# Tuning a helical minibinder against a Rieske domain-containing protein

The target, a Rieske domain-containing protein from Marinifilaceae (possibly just one domain of it): MEVIKLNRSIFQRILGKPATELPENNDFWSFTDSKITIKLSEANGLSKPDGAVRLEGKGLPNRIILVHGKKDQYQAYDNKCTHMGRRVDPVPGTETVQCCSVNCATFNQKGEVIDGPTKKPLKTHPVTLENDKLIITLN

The starting minibinder, 66 residues long: GMSLAEQEAFLLGVERYLRARYRRIEARYGGSSDPEDREAFVADTEENALSLRITRRALAKVRRRQ

The two are predicted to dock like this:
Amino acid sequence: MEVIKLNRSIFQRILGKPATELPENNDFWSFTDSKITIKLSEANGLSKPDGAVRLEGKGLPNRIILVHGKKDQYQAYDNKCTHMGRRVDPVPGTETVQCCSVNCATFNQKGEVIDGPTKKPLKTHPVTLENDKLIITLN
Amino acid sequence: GMSLAEQEAFLLGVERYLRARYRRIEARYGGSSDPEDREAFVADTEENALSLRITRRALAKVRRRQ
Repeated sequence: MEVIKLNRSIFQRILGKPATELPENNDFWSFTDSKITIKLSEANGLSKPDGAVRLEGKGLPNRIILVHGKKDQYQAYDNKCTHMGRRVDPVPGTETVQCCSVNCATFNQKGEVIDGPTKKPLKTHPVTLENDKLIITLN
Repeated sequence: GMSLAEQEAFLLGVERYLRARYRRIEARYGGSSDPEDREAFVADTEENALSLRITRRALAKVRRRQ
């Protein structure tokens, strides 16, 4: 099966610029006791399928990317490609995340490698929905 | 659009970035005998070399137009 690549300029990939922007503010989420709690109604980047938010800082052990997948399922990944640690972006319509670099390492929703130079899977984190809040449980 | 001078300055910046990135790749994997680190070093340096070649070709094209 051919892997679909995000349409990005070669220099954006050379420089490692992710397609997913940082959120305007971080008021919609918090981190305590190894759990990230997201106020879903305030997470504008997650309002539509294929949308994503980058979660960084607040004492997180690693950068996280949270993706609104198909059938209103949500996937959380370490936002650190297993090749050289660059950020990943969702590829619309595919249920995959793809390294923003030239190598385009691509991972399925279980974090398994489906294309690219790395053989190491991308770490994923359980996501549950509770009373209009998403809870990501970190390992 | 960007002027030719602006394009040249940008590409020189990208080239400088890629040379620094190579040094970071060396620092990350330097001296390791771990087979996974050796494989990653090769892959990373090959990607960096490809990126540098693309950048230098673009730079040469800009300079020929000046």

The site has two parts. The target's helical residues Ile10, Phe11, Ile14 and Leu15 form a hydrophobic patch, while its loops present a more polar surface made of His83, Met84, Arg86, Ser101, Val102, Asn103, Pro117, Lys119 and Lys120.

The binder meets them with two helices. Its Phe10, Leu11, Tyr17 and Leu18 on helix 1, with Ser51 and Ile54 on helix 2, cover the hydrophobic patch, and its Tyr29, Glu36, Asp44 and Glu47 reach the loops. All structures and outcomes here are computed predictions, untested by experiment. Each round mutates the best design so far, called the parent.

## Round 1: D44W

The D44W variant is predicted to bind on par with the parent, which stays. Asp44, on binder helix 2, lies against target Met84, and tryptophan does the same. The large ring finds no new partner, and binder Glu47 loses its hydrogen bond to target Ser101.

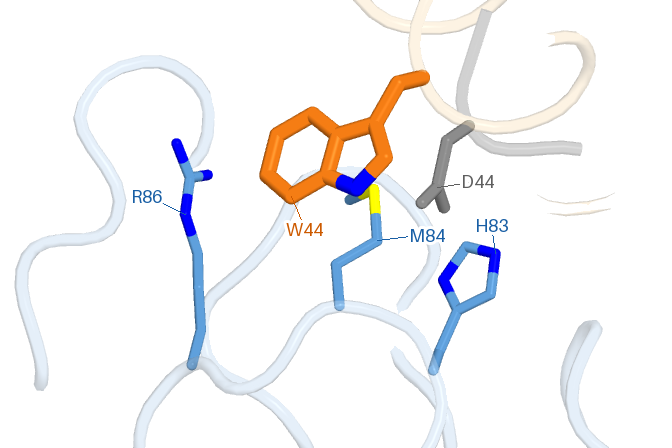
D44W near target His83, Met84 and Arg86, with the old side chain gray, the new one orange and target residues blue. Here and below, any dashes link polar atoms that lie close in one sampled model; some don't hold up in repeat predictions, and the text doesn't count them.

## Round 2: V14M

If V14M is tested, it should come out far behind the parent. Val14, on binder helix 1, only grazes target Phe11, Ile14 and Leu15, and with methionine the binder can no longer be placed reliably. Light contact need not mean spare room: the longer side chain may crowd the patch.

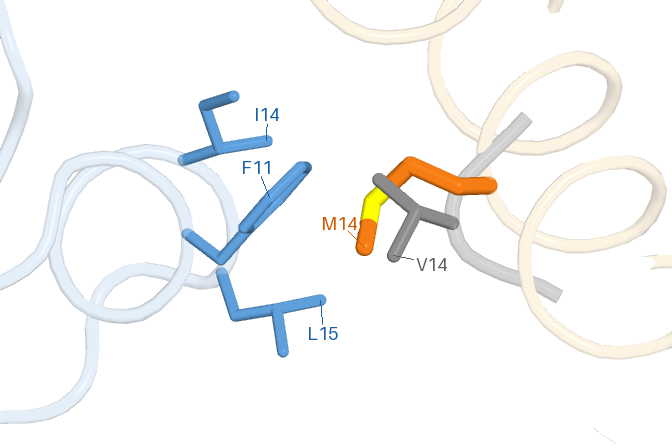
V14M beside target Phe11, Ile14 and Leu15.

## Round 3: A20R and A43S

The binder carrying A20R and A43S is predicted to outperform the parent, and takes its place. On helix 2, Ala43 only brushes target His83 and Pro117, whereas serine's hydroxyl hydrogen-bonds to His83. Position 20, on helix 1, makes no lasting target contact as alanine or arginine. The new bond is a plausible explanation, but the mutations arrive together, so neither can take the credit.

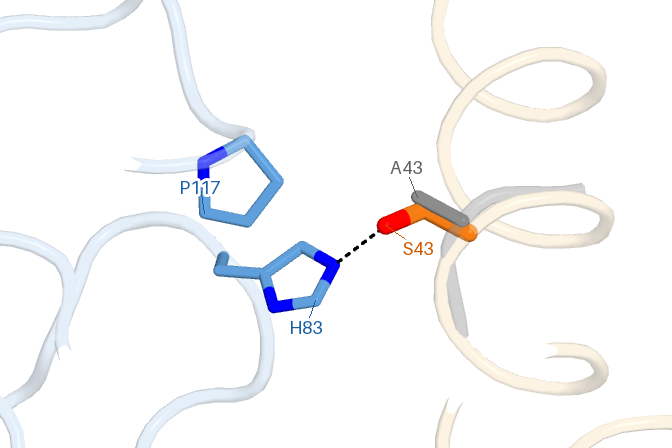
A43S beside target His83 and Pro117.

## Round 4: M2R and L11H

There is reason to expect that M2R with L11H makes binding neither stronger nor weaker, and neither is kept. Binder position 2, in a loop, has no steady partner on the target either way. On helix 1, histidine rests against target Phe11 as Leu11 does, so its flat ring seems an adequate substitute.

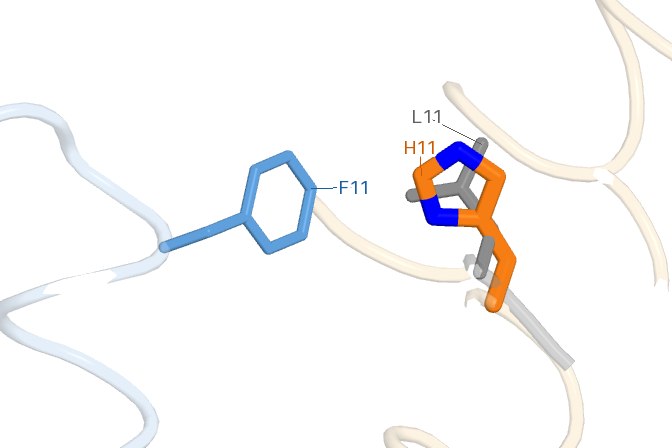
L11H beside target Phe11.

## Round 5: R21Q

The R21Q variant is predicted to bind more weakly than the parent. Arg21, on binder helix 1, sits close to target Arg86, an apparently unfavorable pairing of positive charges. Glutamine removes that pairing and touches target Met84, so the contacts do not explain the loss. The arginine stays.

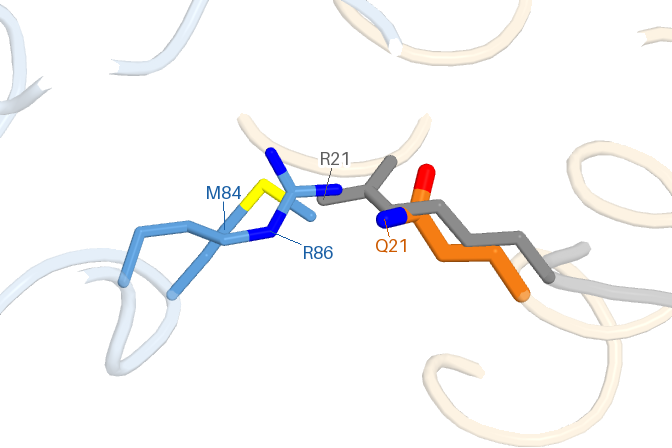
R21Q near target Met84 and Arg86.

## Round 6: Y17K and E47I

Tested together, Y17K and E47I should fall far behind the parent. Tyr17, on helix 1, leans on target Leu15 and hydrogen-bonds to Arg86; Glu47, on helix 2, hydrogen-bonds to target Ser101 and Asn103 while lying against Val102. The variant has no dependable docking arrangement. Lysine could bring repulsion from Arg86, and isoleucine cannot make glutamate's bonds, so either or both may be responsible.

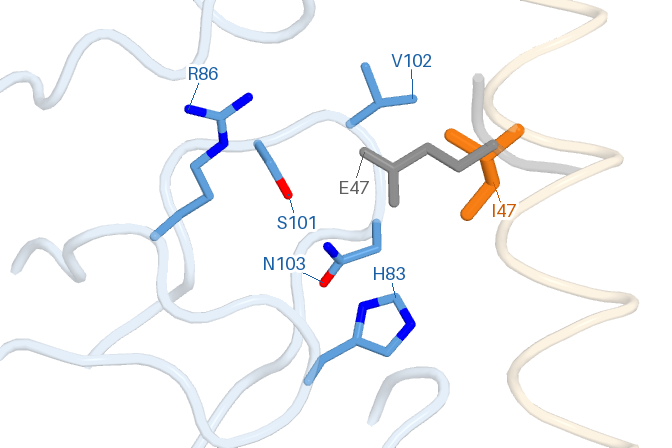
E47I among target His83, Arg86, Ser101, Val102 and Asn103.

## Round 7: R28A and S51R

With R28A and S51R, the binder is predicted to underperform the parent by a wide margin. Arg28, on helix 1, only skims target Met84, while Ser51, on helix 2, sits against target Ile14. No convincing complex emerges for the variant. A long, charged arginine may fit poorly beside the hydrophobic patch, though the loss of Arg28 could also matter.

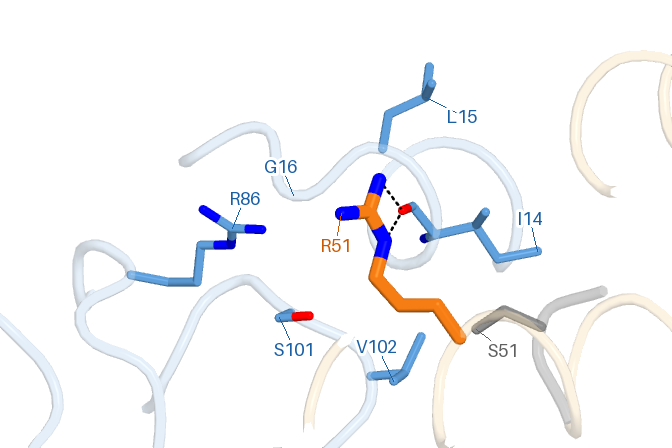
S51R among target Ile14, Leu15, Gly16, Arg86, Ser101 and Val102.

## Round 8: S43T and I54F

We can expect S43T with I54F to weaken binding greatly. Both lie on binder helix 2, where Ser43 hydrogen-bonds to target His83 and Ile54 nestles against target Ile10 and Ile14. The variant's placement is uncertain. Phenylalanine may be too bulky, or threonine's branched side chain may sit badly in the helix; this round cannot separate the two.

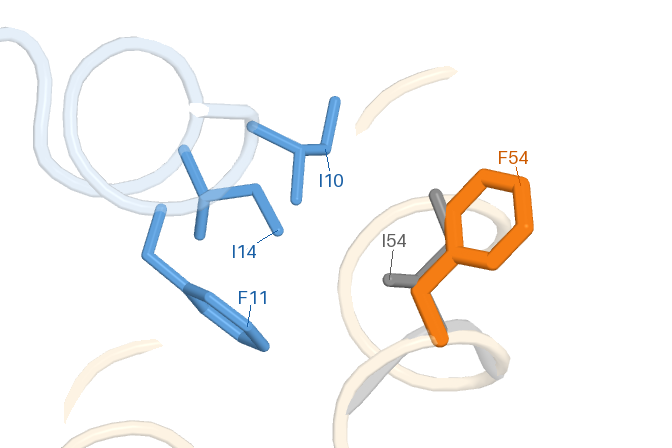
I54F, with the variant laid onto the parent's pose, near target Ile10, Phe11 and Ile14.

## Round 9: F10M

The F10M variant is expected to show weaker binding than the parent. On binder helix 1, Phe10 lies across target Phe11 and Leu15, but methionine keeps no stable contact. Both are hydrophobic, so the broad, rigid ring is probably what suits this spot.

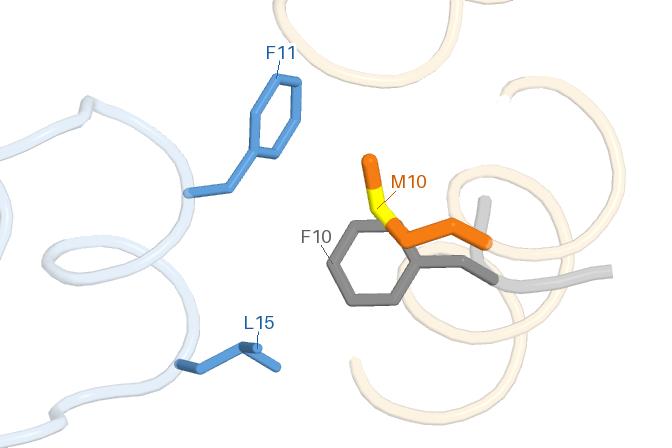
F10M beside target Phe11 and Leu15.

## Round 10: S43N

If S43N is tested, it should come out level with the parent, so serine stays. On binder helix 2, asparagine still touches target His83 but lacks serine's hydrogen bond to it. That bond therefore seems dispensable, perhaps because close contact with the histidine compensates.

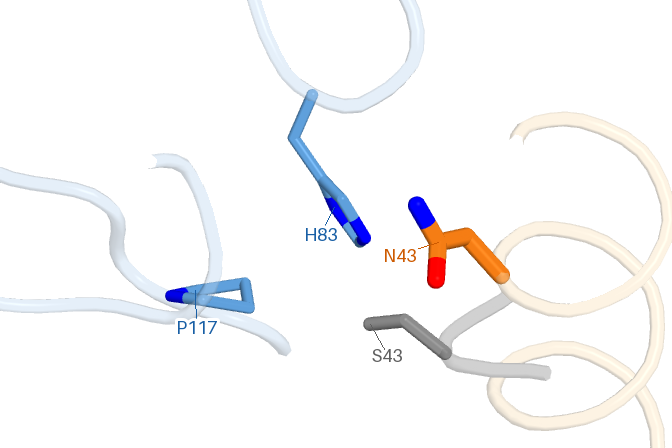
S43N beside target His83 and Pro117.

## Round 11: E47S

The binder carrying E47S is predicted to underperform the parent. Glu47 ties helix 2 to target Ser101, Val102 and Asn103. With serine those contacts disappear, and the binder adopts a different pose in which residue 47 makes a backbone hydrogen bond to target Arg86. Serine is probably too short to hold the loop as glutamate does.

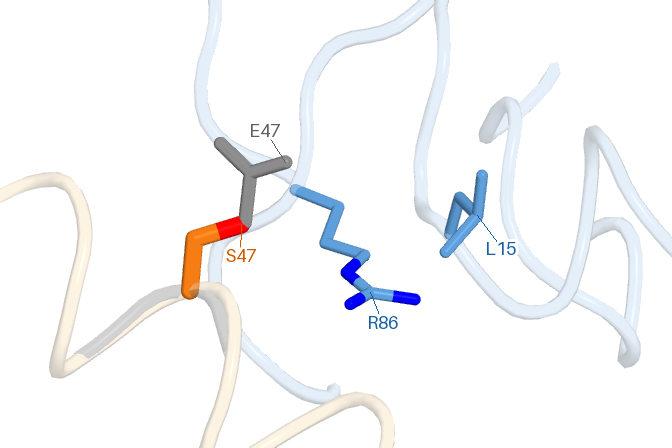
E47S, with the parent laid onto the new pose, near target Leu15 and Arg86.

## Round 12: D44T and E47Y

There is reason to expect that D44T with E47Y weakens binding. In this parent's helix 2, Asp44 hydrogen-bonds to target His83 and touches Met84; threonine touches both without the bond. Binder Tyr47 spreads over target Val102, Asn103 and Pro117 but gives up glutamate's bonds to Ser101 and Asn103. For this pair, added packing apparently does not repay the lost hydrogen bonds.

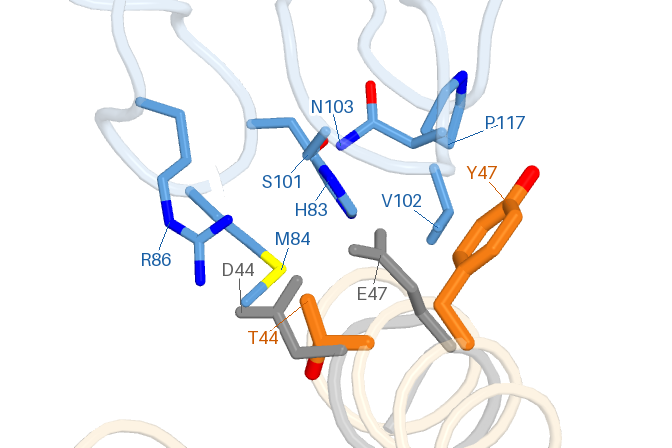
D44T and E47Y among target His83, Met84, Arg86, Ser101, Val102, Asn103 and Pro117.

## Round 13: D44Q

The D44Q variant is predicted to bind more strongly, and it becomes the parent, retaining A20R and A43S. Binder Asp44 hydrogen-bonds to target His83 and touches Met84; the longer, neutral glutamine bonds to the His83 backbone and lies against both residues. Elsewhere, binder Arg21 gains contact with target Met84, and binder Ala58 with target Phe11. Since tryptophan brought no predicted gain earlier, the benefit probably comes from combining reach with a well-placed polar group.

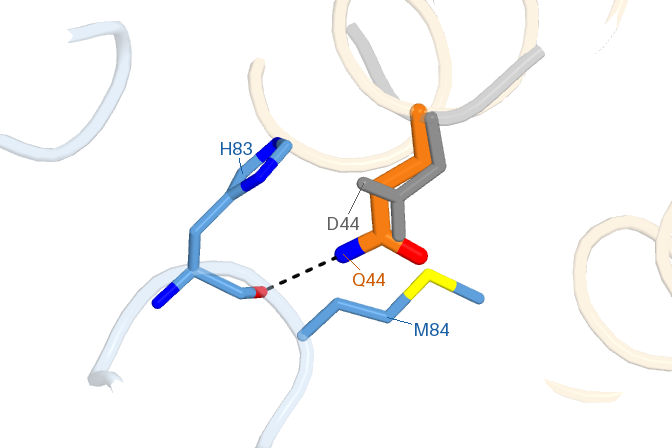
D44Q beside target His83 and Met84.

## Round 14: F10I

Put to the test, F10I should trail the parent. Like methionine, isoleucine at this helix 1 position loses the hold that binder Phe10 has on target Phe11 and Leu15. A second aliphatic replacement with the same result strengthens the case for the aromatic ring.

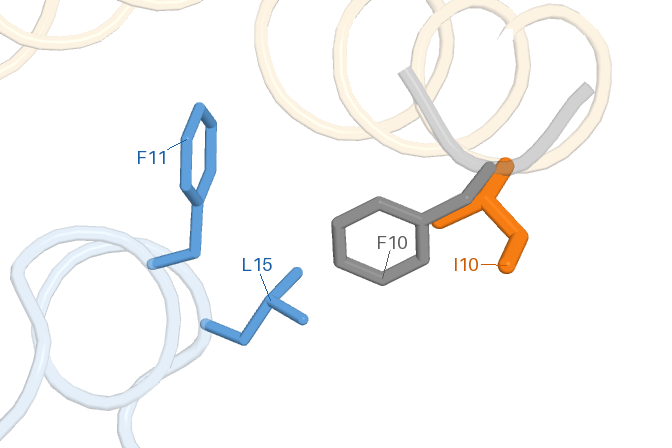
F10I beside target Phe11 and Leu15.

## Round 15: I54P

With I54P, the binder is predicted to fall far short of the parent. Binder Ile54 fits against target Ile10 and Ile14, whereas the proline variant has no trustworthy binding mode. Proline removes that branched side chain and lacks the backbone NH a helix relies on, so it may also distort helix 2.

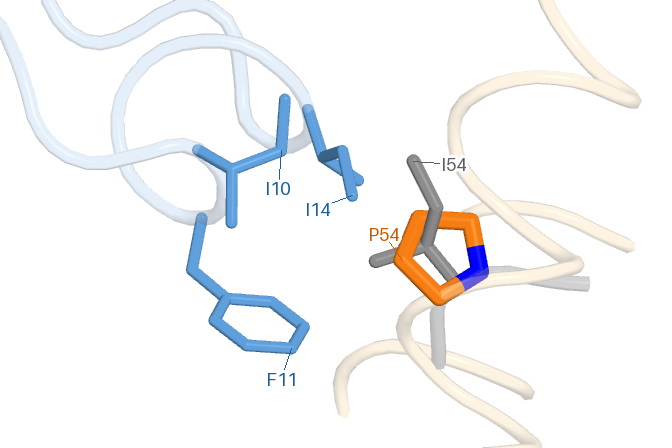
I54P, with the variant laid onto the parent's pose, near target Ile10, Phe11 and Ile14.

## Round 16: L11H and F41Y

We can expect L11H with F41Y to leave binding about the same, and the parent stays. Histidine again preserves the contact between binder position 11 and target Phe11. Position 41, on helix 2, has no consistent target contact with either ring, which may be why the added hydroxyl goes unnoticed.

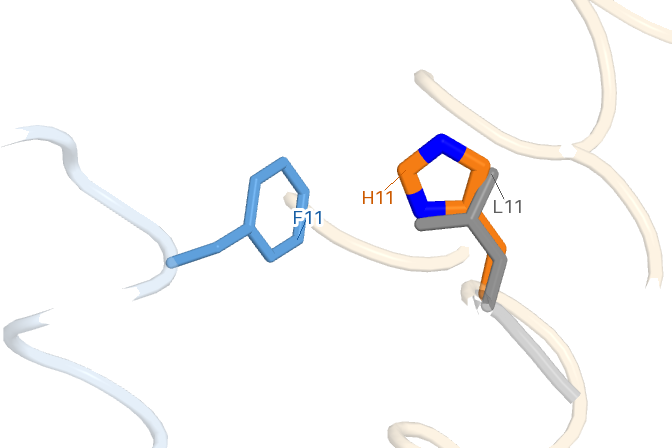
L11H next to target Phe11.

## Round 17: S43H and S51M

The variant with S43H and S51M is expected to bind far more weakly than the parent. On binder helix 2, Ser43 bonds to target His83 and Ser51 abuts target Ile14; with both enlarged, no reliable pose is found. Crowding at position 51 would agree with round 7, but that position is mutated alone in neither round, and histidine at 43 may contribute.

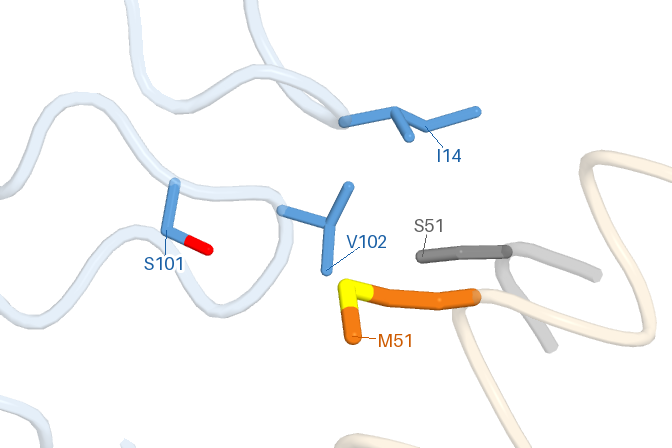
S51M near target Ile14, Ser101 and Val102.

## Round 18: E39D and A58V

If E39D and A58V are tested together, they should come out level with the parent, so neither is kept. On binder helix 2, the shorter aspartate loses Glu39's salt bridge to target Lys119, while valine retains Ala58's contact with target Phe11. The bridge may contribute little, or the two mutations may offset each other.

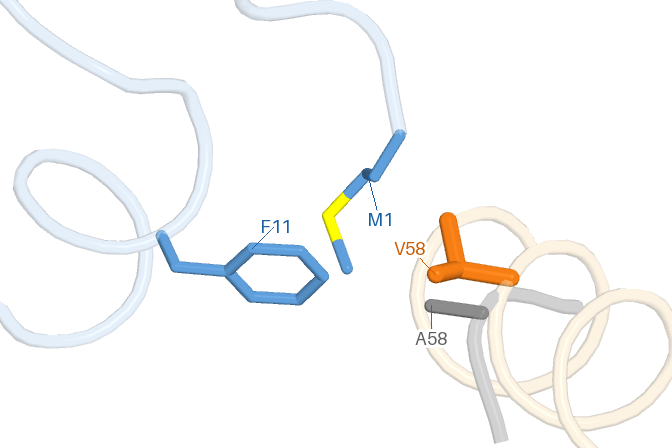
A58V near target Met1 and Phe11.

## The final design and what the target wants

The best design is the one from round 13, carrying A20R, A43S and D44Q. It is predicted to bind far better than the starting design, with a confidently modelled interface.

Its sequence: GMSLAEQEAFLLGVERYLRRRYRRIEARYGGSSDPEDREAFVSQTEENALSLRITRRALAKVRRRQ

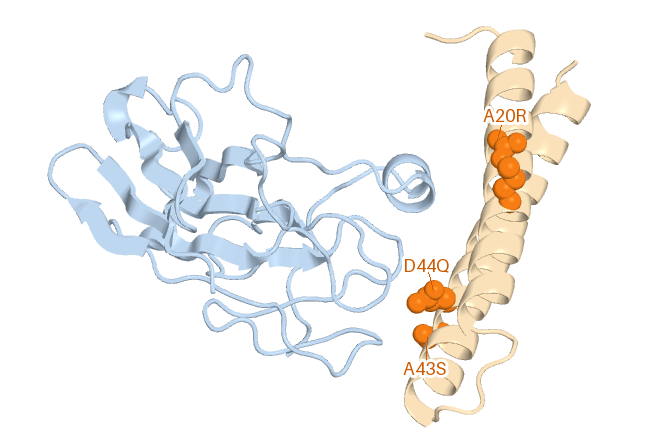
The whole final complex, with the target pale blue, the binder pale orange and the side chains from A20R, A43S and D44Q as orange spheres.

At the target's hydrophobic patch, the predictions favor a closely fitted, mostly nonpolar binder face: an aromatic ring at position 10, a compact valine at 14 and isoleucine at 54, probably with a small residue at 51. Binder Leu18, Thr55 and Ala58 complete that face, and Tyr17 links it to target Arg86. Binder position 11 accepts either leucine or histidine.

At the loops, they favor polar side chains of suitable length: binder Glu47 for target Ser101 and Asn103, binder Gln44 for target His83 and Met84, and serine or asparagine at 43 beside that same histidine. Binder Arg21 is preferred over glutamine despite the nearby positive charge. Binder Glu36 and Glu39 pair with target Lys120 and Lys119, respectively, though the latter bridge may be expendable.

The predictions argue against replacing the binder's ring at 10 with an aliphatic chain, lengthening 14, giving up glutamate at 47 or putting proline at 54. Bulky residues at 51 and 54 also look risky, although that evidence comes only from paired mutations.